Mutating a minibinder against a DUF4376 domain-containing protein

A tyrosine on one of the target's helices lay beside a proline-containing loop and a helical face of mostly small and aliphatic residues. This site, on the DUF4376 domain-containing protein of Phenylobacterium deserti, was the docking surface for an 88-residue minibinder. No design was made or assayed here; all structures and binding effects were computed.

Target sequence: MPQPFEAFRRRKLAEVNAAYAEYLAKGFPTAPFEGEPEPETLQCRHDTDRTNWISLQIACFATRDAGLEGELIPAPGIRCTSNRMYRITYGDALARLWVLFDQANAAQANFWRLKDAVRDCPTRQALNDIDLSEGWP

Starting binder sequence: DFDLSSIDFSSMDDRERRRYVKAAKRLLEKDPDEFYEQVKKAKRSGPHRRDLLKFLADMMYVFVFDDDFSNFNLRFFLVLKRLLRLLA

Co-folded model of the target and the binder:
């Protein structure tokens, strides 16, 4: 027979997964681009998005090592969640990627923290007390 | 046929550069050993090392972020990563 408490725990874990997915769906803020006063967001929803950003980071490091960080990335540039695209230098892209990864890593750490908290709860009351809105960057 | 060592980067505009990057991607997909040998040849007797490195970095960007190249392949990423390290 399924345990009522374990069914409740499984529901809470699903809520943690949904909170994480909802947070990621918003995209990650990046500083406004030159000549554009409004901030943009970068999409990093899953491992594929992250791998794509890592690929750009590697190109950015290679250009920096060769003194080429002032060169522009190819047209049309970086696409933001707004679908606006910005042709920036490899150096500017690298700076933005450091901020993006710091934020994405912090979100993932909070996700694991919440999952561990749910898995470790001894009672239904303790599960109900977990605040799924807390800890996101 | 595509010949990396014969490209004149000094006269190239962005549209022409993008065209060469796309041609290089096609060669890399079709015959990666030939592409690698072309990079080695170009390093010895062709364009300036800075121009080659920028071109390979641009290939990495185009492979990942260009809508026309939606089928990124991890194997080709690793080849480009090694080539960027070779020229750095």
């Amino acid at each position: 027979m399924p345990q009522p408490f374990e069914a409740f725990r499984r529901r809470k874990l699903a809520e943690v997964n949904a909170a994480y997915a909802e947070y990621l769906a918003k995209g990650f803020p990046t500083a406004p681009f030159e000549g554009e006063p409004e901030p943009e967001t970068l999409q990093c929803r899953h491992d594929t998005d992250r791998t794509n950003w890592i690929s750009l980071q590697i190109a950015c490091f290679a250009t920096r090592d060769a003194g080429l960080e002032g060169e522009l990335i190819p047209a049309p540039g970086i696409r933001c969640t707004s679908n606006r695209m910005y042709r920036i230098t490899y150096g500017d892209a690298l700076a933005r990627l450091w901020v993006l990864f710091d934020q994405a890593n912090a979100a993932q750490a909070n996700f694991w923290r919440l999952k561990d908290a749910v898995r470790d709860c001894p009672t239904r009351q303790a599960l109900n007390d977990i605040d799924l809105s807390e800890g996101w960057p | 046929d595509f010949d990396l060592s014969s490209i004149d980067f000094s006269s190239m505009d962005d549209r022409e550069r993008r065209r060469y990057v796309k041609a290089a991607k096609r060669l890399l997909e079709k015959d990666p050993d030939e592409f690698y040998e072309q990079v080695k040849k170009a390093k010895r007797s062709g364009p300036h090392r800075r121009d080659l490195l920028k071109f390979l970095a641009d290939m990495m960007y185009v492979f990942v972020f260009d809508d026309d190249f939606s089928n990124f392949n991890l194997r080709f990423f690793l080849v480009l990563k090694r080539l960027l390290r070779l020229l750095a």

In the starting model, binder helix 3 supplied most of the interface, running past the target's Tyr90 and its loop around Pro74. Helix 4 lay against the target's helical face, and helix 1 added polar contacts. Each trial mutated the running best, initially this design, and was compared with it.

1. Following mutation of Leu84 to Phe in binder helix 4, predicted binding was enhanced. The leucine had rested on the target's Ala62, whereas the ring also reached Ala66. Alanines leave room for a bulky partner, and the phenylalanine probably covered this shallow surface more fully. Elsewhere, binder Tyr61 gained target Leu56, while helix 3 lost some packing on Ala66 and Tyr90. The mutation was carried forward.

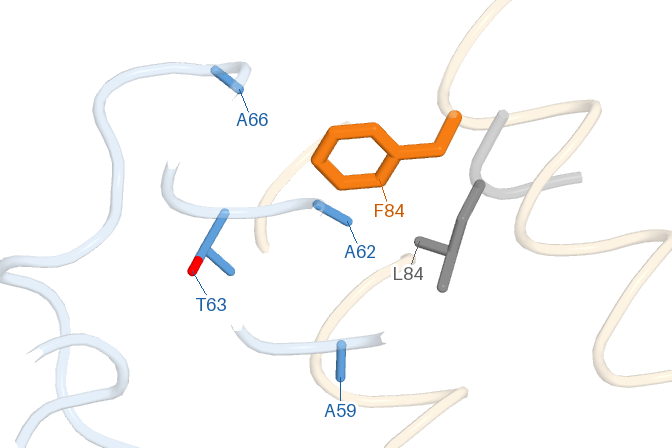
Leu84 to Phe near target Ala59, Ala62, Thr63 and Ala66, with the old side chain in gray, the new one in orange and target residues in blue. Each close-up shows one of several predicted models, with close polar atoms joined by dashes; the description keeps to bonds found in a majority of the models.

2. Under the mutation of binder Phe84 to Gly, computed affinity moved sharply downward. The ring had covered target Ala62 and Ala66, and without it the binder could not be placed reliably. Glycine offers no side chain and tends to destabilize helices, and either effect may have contributed. Phe84 was retained.

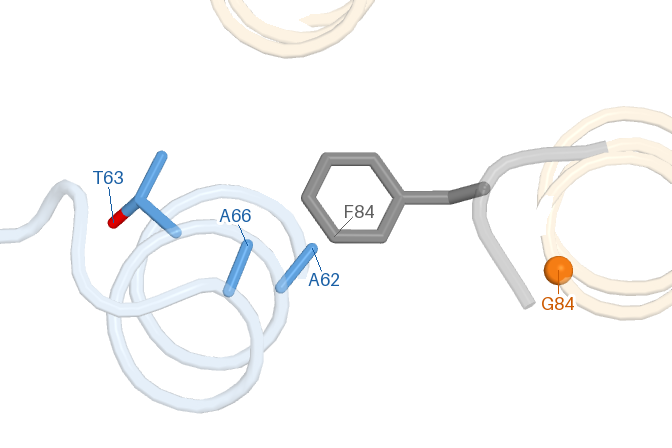
Phe84 to Gly, with target Ala62, Thr63 and Ala66.

3. Phe77 to Trp, also in binder helix 4, was predicted to bind more loosely than the running best. The phenylalanine had lain against target Ser55 and Ile58, but the tryptophan kept only Ile58, suggesting that the larger ring fitted less well. A new contact between binder Asp14 and target Ala75 did not compensate, and the mutation was dropped.

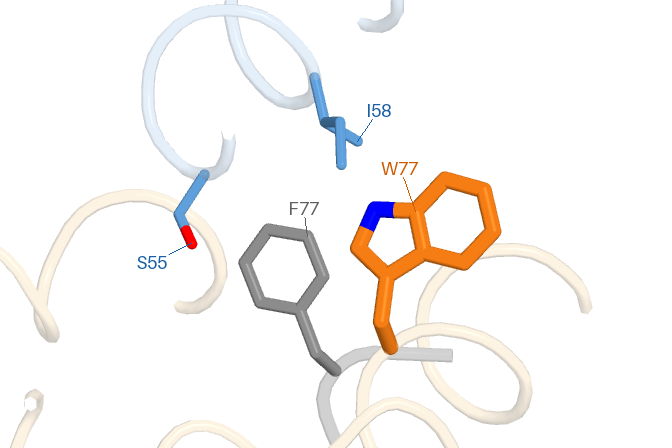
Phe77 to Trp beside target Ser55 and Ile58.

4. Lys81 to Val, a turn further along helix 4, rendered the binder more potent in the prediction. The lysine had packed against target Ile58, which the valine only grazed. Binder Arg50 gained a hydrogen bond to the backbone of target Ala66 and binder Leu53 regained packing on that residue, although Phe84 lost Ala66 and Tyr61 lost Leu56. Removing a long, charged side chain may have let the helices settle differently. Val81 was kept.

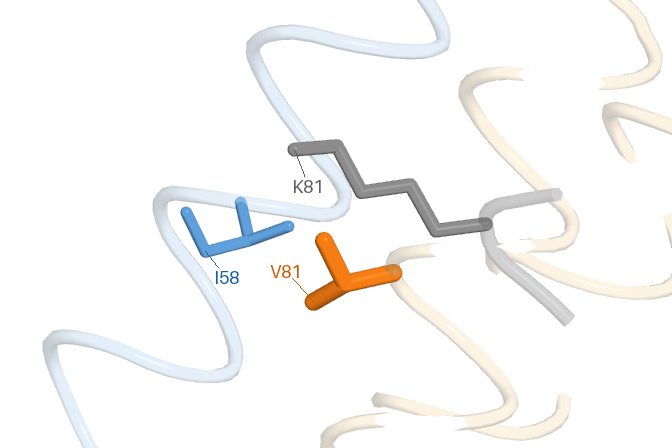
Lys81 to Val next to target Ile58.

5. Following mutation of Ala57 to Ile in binder helix 3, predicted binding was essentially unaltered. The alanine had packed on target Tyr90 and hydrogen-bonded to it through the backbone. Isoleucine added packing on target Ala59, Ala62 and Thr63 but lost that bond. Nearby, binder Arg50 changed partners, and Arg18 in helix 1 lost its hydrogen bond to target Ala75. Gains and losses apparently cancelled, and Ala57 stayed.

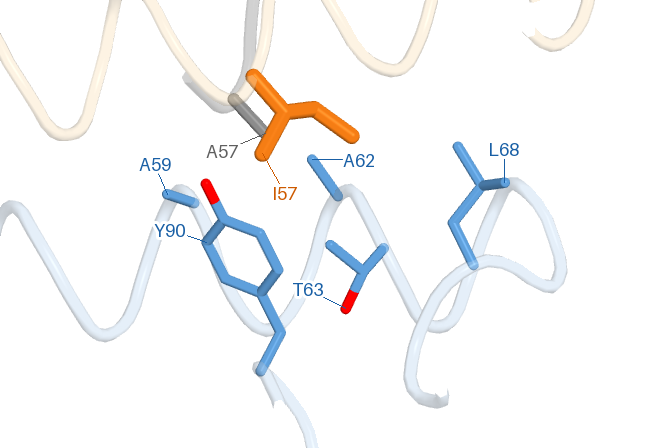
Ala57 to Ile among target Ala59, Ala62, Thr63, Leu68 and Tyr90.

6. Under the mutation of Leu53 to Val in binder helix 3, modelled affinity moved sharply upward. The valine preserved the leucine's packing on target Ala62 and Ala66 and also met Leu68. A compact side chain that branches near the backbone seemed to suit this nonpolar corner, although the added contact hardly explained so large an effect. This variant became the running best.

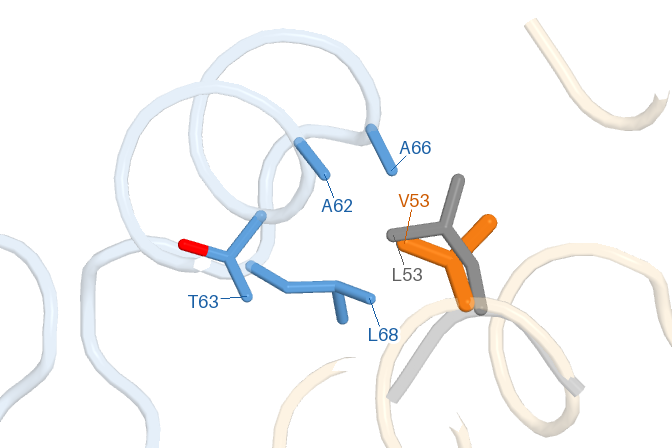
Leu53 to Val, with target Ala62, Thr63, Ala66 and Leu68.

7. Binder Phe84 to Asp was predicted to be far looser than the running best. The ring by now lay over target Ile58, Ala59 and Ala62, whereas the aspartate held no lasting contact, and binder Phe77 also lost target Ser55. A short carboxylate is costly to strip of water and probably found nothing on this patch to pair with. It was rejected.

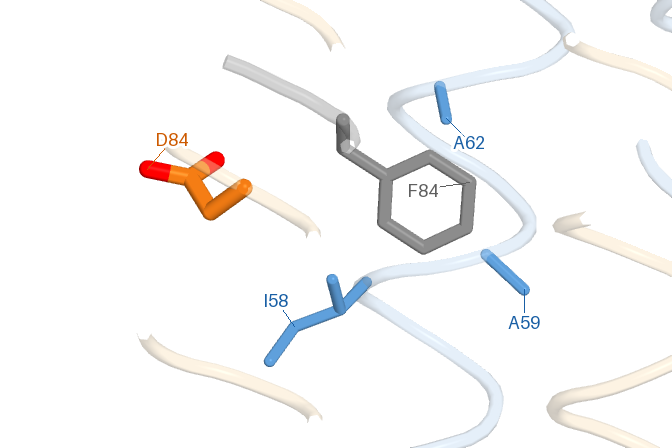
Phe84 to Asp opposite target Ile58, Ala59 and Ala62.

8. Together, Arg18 to Thr, Val53 to Ala, Asp58 to Ser and Tyr61 to Phe rendered the binder far less potent in the prediction. No dependable binding mode emerged. Previously, binder Arg18 and Tyr61 had hydrogen-bonded to the target backbone at Ala75 and Gly77, respectively, Asp58 had bonded to Tyr90, and Val53 had filled the corner by Leu68. Every replacement shortened a contacting side chain or removed a polar group, so none could be blamed alone. All were discarded.

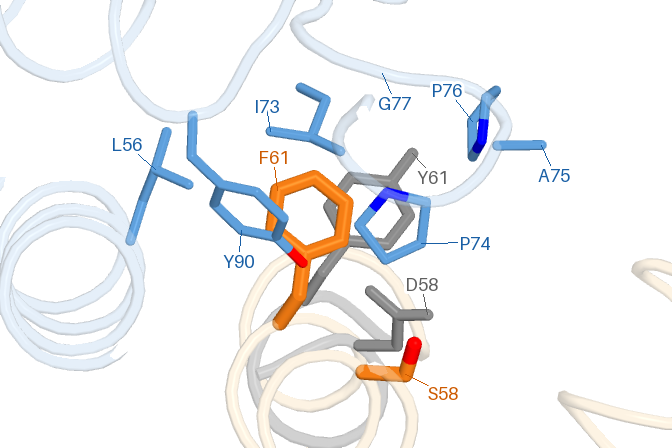
Tyr61 to Phe and Asp58 to Ser, with target Leu56, Tyr90 and the loop from Ile73 to Gly77.

9. Following the binder mutations Asp14 to Thr, Arg49 to Val, Arg50 to Leu and Asp58 to Glu, predicted binding was greatly reduced. The complex could no longer be modelled with confidence. Asp14 had formed a salt bridge with target Arg87, the two arginines had brushed Ala66 and packed on Leu68, and Asp58 had engaged Pro74 and Tyr90. Threonine cannot make a salt bridge, and glutamate may have been too long for the site, but the effects were inseparable. The running best stood.

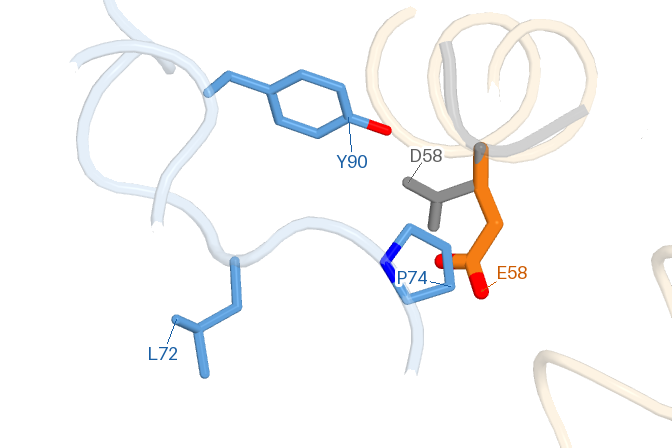
Asp58 to Glu, laid onto the earlier design's pose, near target Leu72, Pro74 and Tyr90.

10. Under the lone mutation of Asp14 to Glu in binder helix 1, computed affinity did not move appreciably. Both acids paired with target Arg87, whose flexible side chain presumably accommodated the extra length. Binder Lys54 lost its hydrogen bond to the backbone of target Leu72 without evident cost. The mutation was not adopted here.

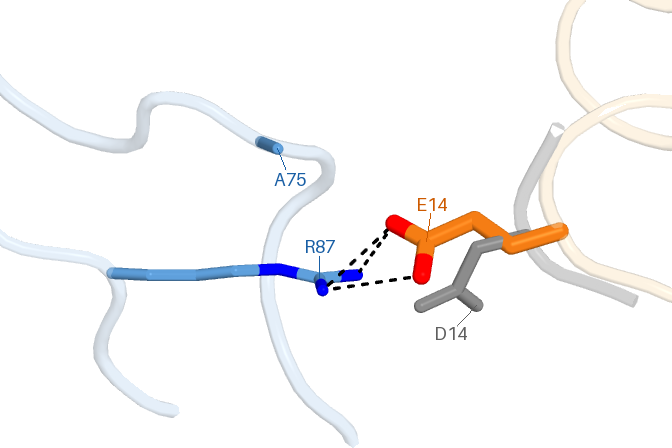
Asp14 to Glu, with target Ala75 and Arg87.

11. A binder combining Asp14 to Ser, Arg49 to Lys, Asp58 to Gly and Phe65 to Gln was predicted to be far looser than the running best. It took up no credible position on the target. The mutations removed the acid facing target Arg87, the side chain bonded to Tyr90 and the ring lying on Trp53 and Leu56, while conserving the charge near Ala66. Asp58 had also been replaced in trials 8 and 9, which made it a suspect without isolating it. The set was dropped.

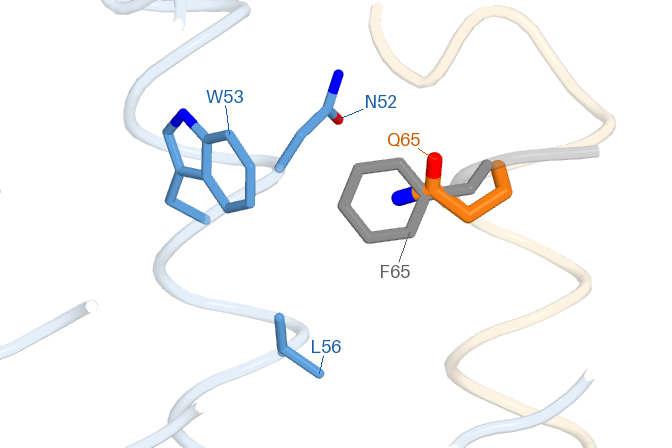
Phe65 to Gln beside target Asn52, Trp53 and Leu56.

12. Phe72 to Leu, in a binder loop, left predicted potency about equal to that of the running best. The ring had rested on target Thr51, while the leucine made only glancing contact with Ser55. This peripheral packing seemed to matter little, and Phe72 remained.

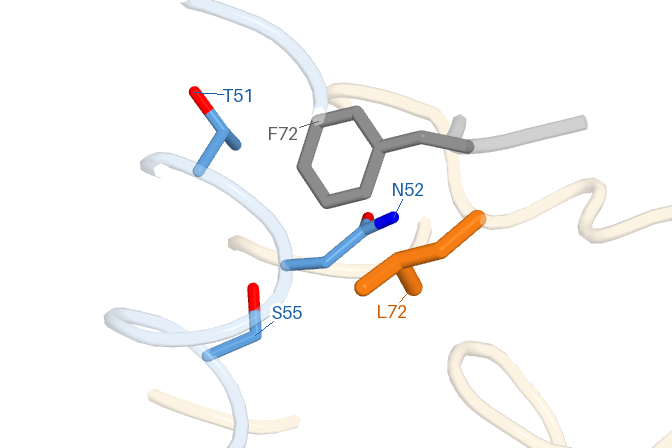
Phe72 to Leu near target Thr51, Asn52 and Ser55.

13. Following mutation of Asp33 to Asn in binder helix 2, modelled binding was about the same. Neither residue touched the target consistently, so the lost charge probably had little bearing on the interface. Asp33 was left in place.

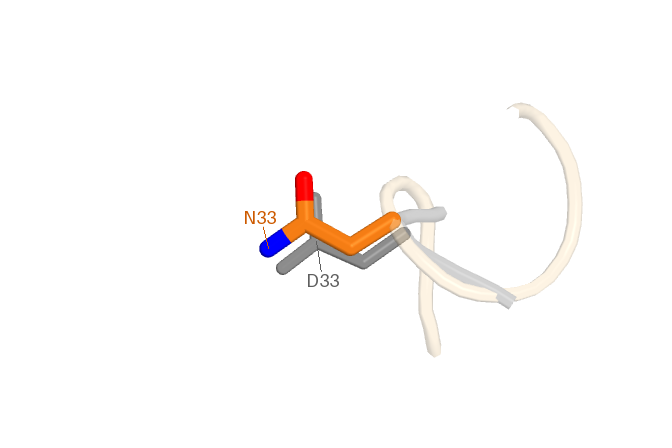
Asp33 to Asn, with no target residue close enough to be drawn.

14. Under the mutation of binder Phe84 to Val, predicted affinity fell steeply. Of target Ile58, Ala59 and Ala62, the valine reached only Ala62, and binder Ala57 and Met60 lost packing on target Tyr90 and Ser55, respectively. Considered with leucine, glycine and aspartate, this suggested that the position needed bulk as well as nonpolar character. Phe84 was again retained.

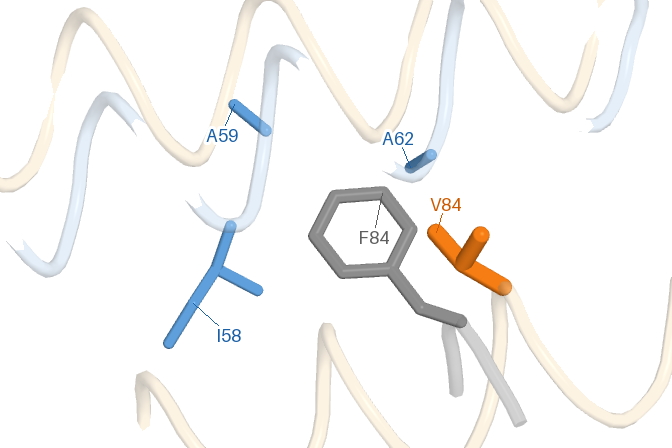
Phe84 to Val, with target Ile58, Ala59 and Ala62.

15. Tyr61 to His, in binder helix 3, was computed to be far looser than the running best. The histidine kept the packing on target Ile73, Pro74 and Gly77 and the hydrogen bond to the Gly77 backbone, and even added Leu56. The contacts therefore did not explain the result, though a smaller, more polar ring may be less favorable to bury here. Tyr61 stayed.

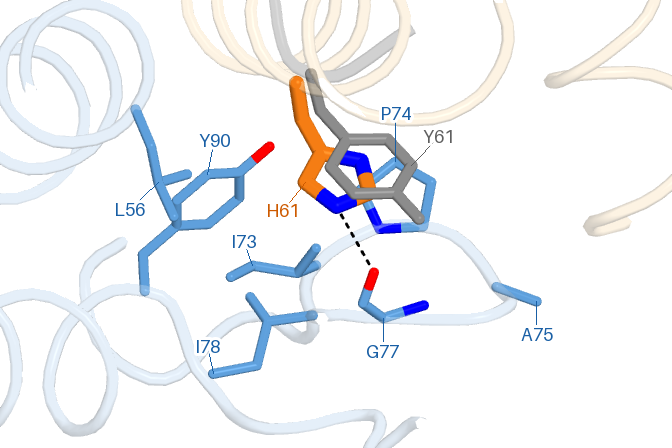
Tyr61 to His among target Leu56, Ile73, Pro74, Gly77 and Tyr90.

16. Asp14 to Glu, Pro47 to Val, Phe55 to Leu and Leu80 to Phe jointly rendered the binder more potent in the prediction. Glu14 preserved the salt bridge to target Arg87, and binder Arg49 now packed on target Ala66. Positions 47 (in a loop), 55 (helix 3) and 80 (helix 4) made no persistent target contact before or after. Since Glu14 alone had been neutral, the others may have acted through the binder's own fold, but none could be credited individually. All were carried forward.

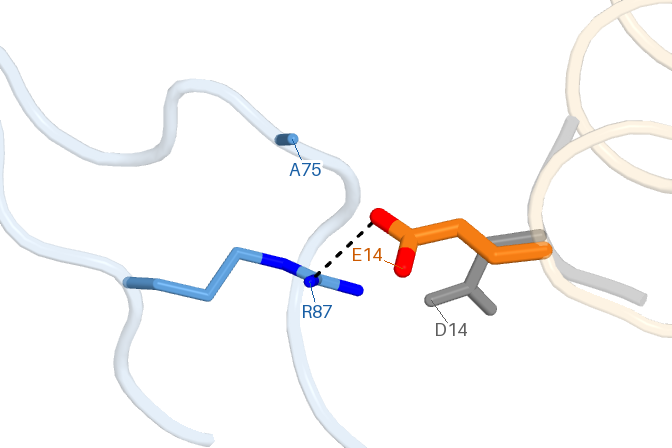
Asp14 to Glu in the combined variant, with target Ala75 and Arg87.

The design from trial 16 was the best overall, with a confidently modelled interface and far stronger predicted binding than the start. It carried Glu14, Val47, Val53, Leu55, Phe80, Val81 and Phe84.

Final binder sequence: DFDLSSIDFSSMDERERRRYVKAAKRLLEKDPDEFYEQVKKAKRSGVHRRDLVKLLADMMYVFVFDDDFSNFNLRFFLVFVRLFRLLA

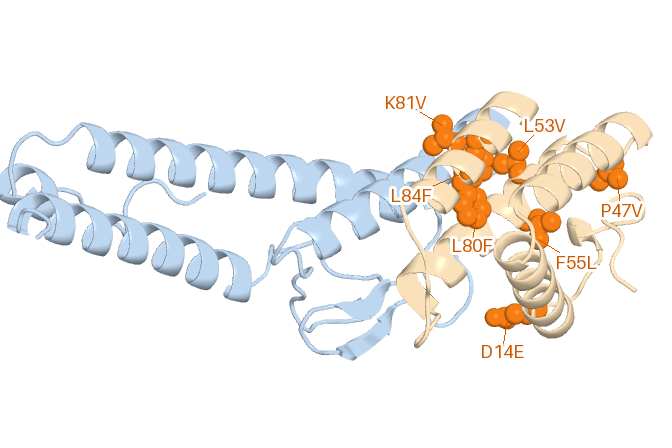
The whole final complex, with the target in pale blue, the binder in pale orange and side chains differing from the start as orange spheres.

The predictions favored nonpolar side chains of carefully matched size along the target's helical face. The binder did best with a large ring at 84 over target Ile58, Ala59 and Ala62, and with a compact valine at 53 beside Ala62, Ala66 and Leu68. Phenylalanine was preferred to tryptophan at 77, and valine to lysine at 81. Against the target's Ile73 to Gly77 loop, the models favored tyrosine at binder position 61.

Binder Asp58 on target Tyr90, Arg18 on the Ala75 backbone, Phe65 on Trp53 and Leu56, and an acid of either length at 14 facing Arg87 all persisted, although their individual importance was never isolated. The predictions argued against small or acidic residues at 84, histidine at 61, and replacing several of these polar contacts at once.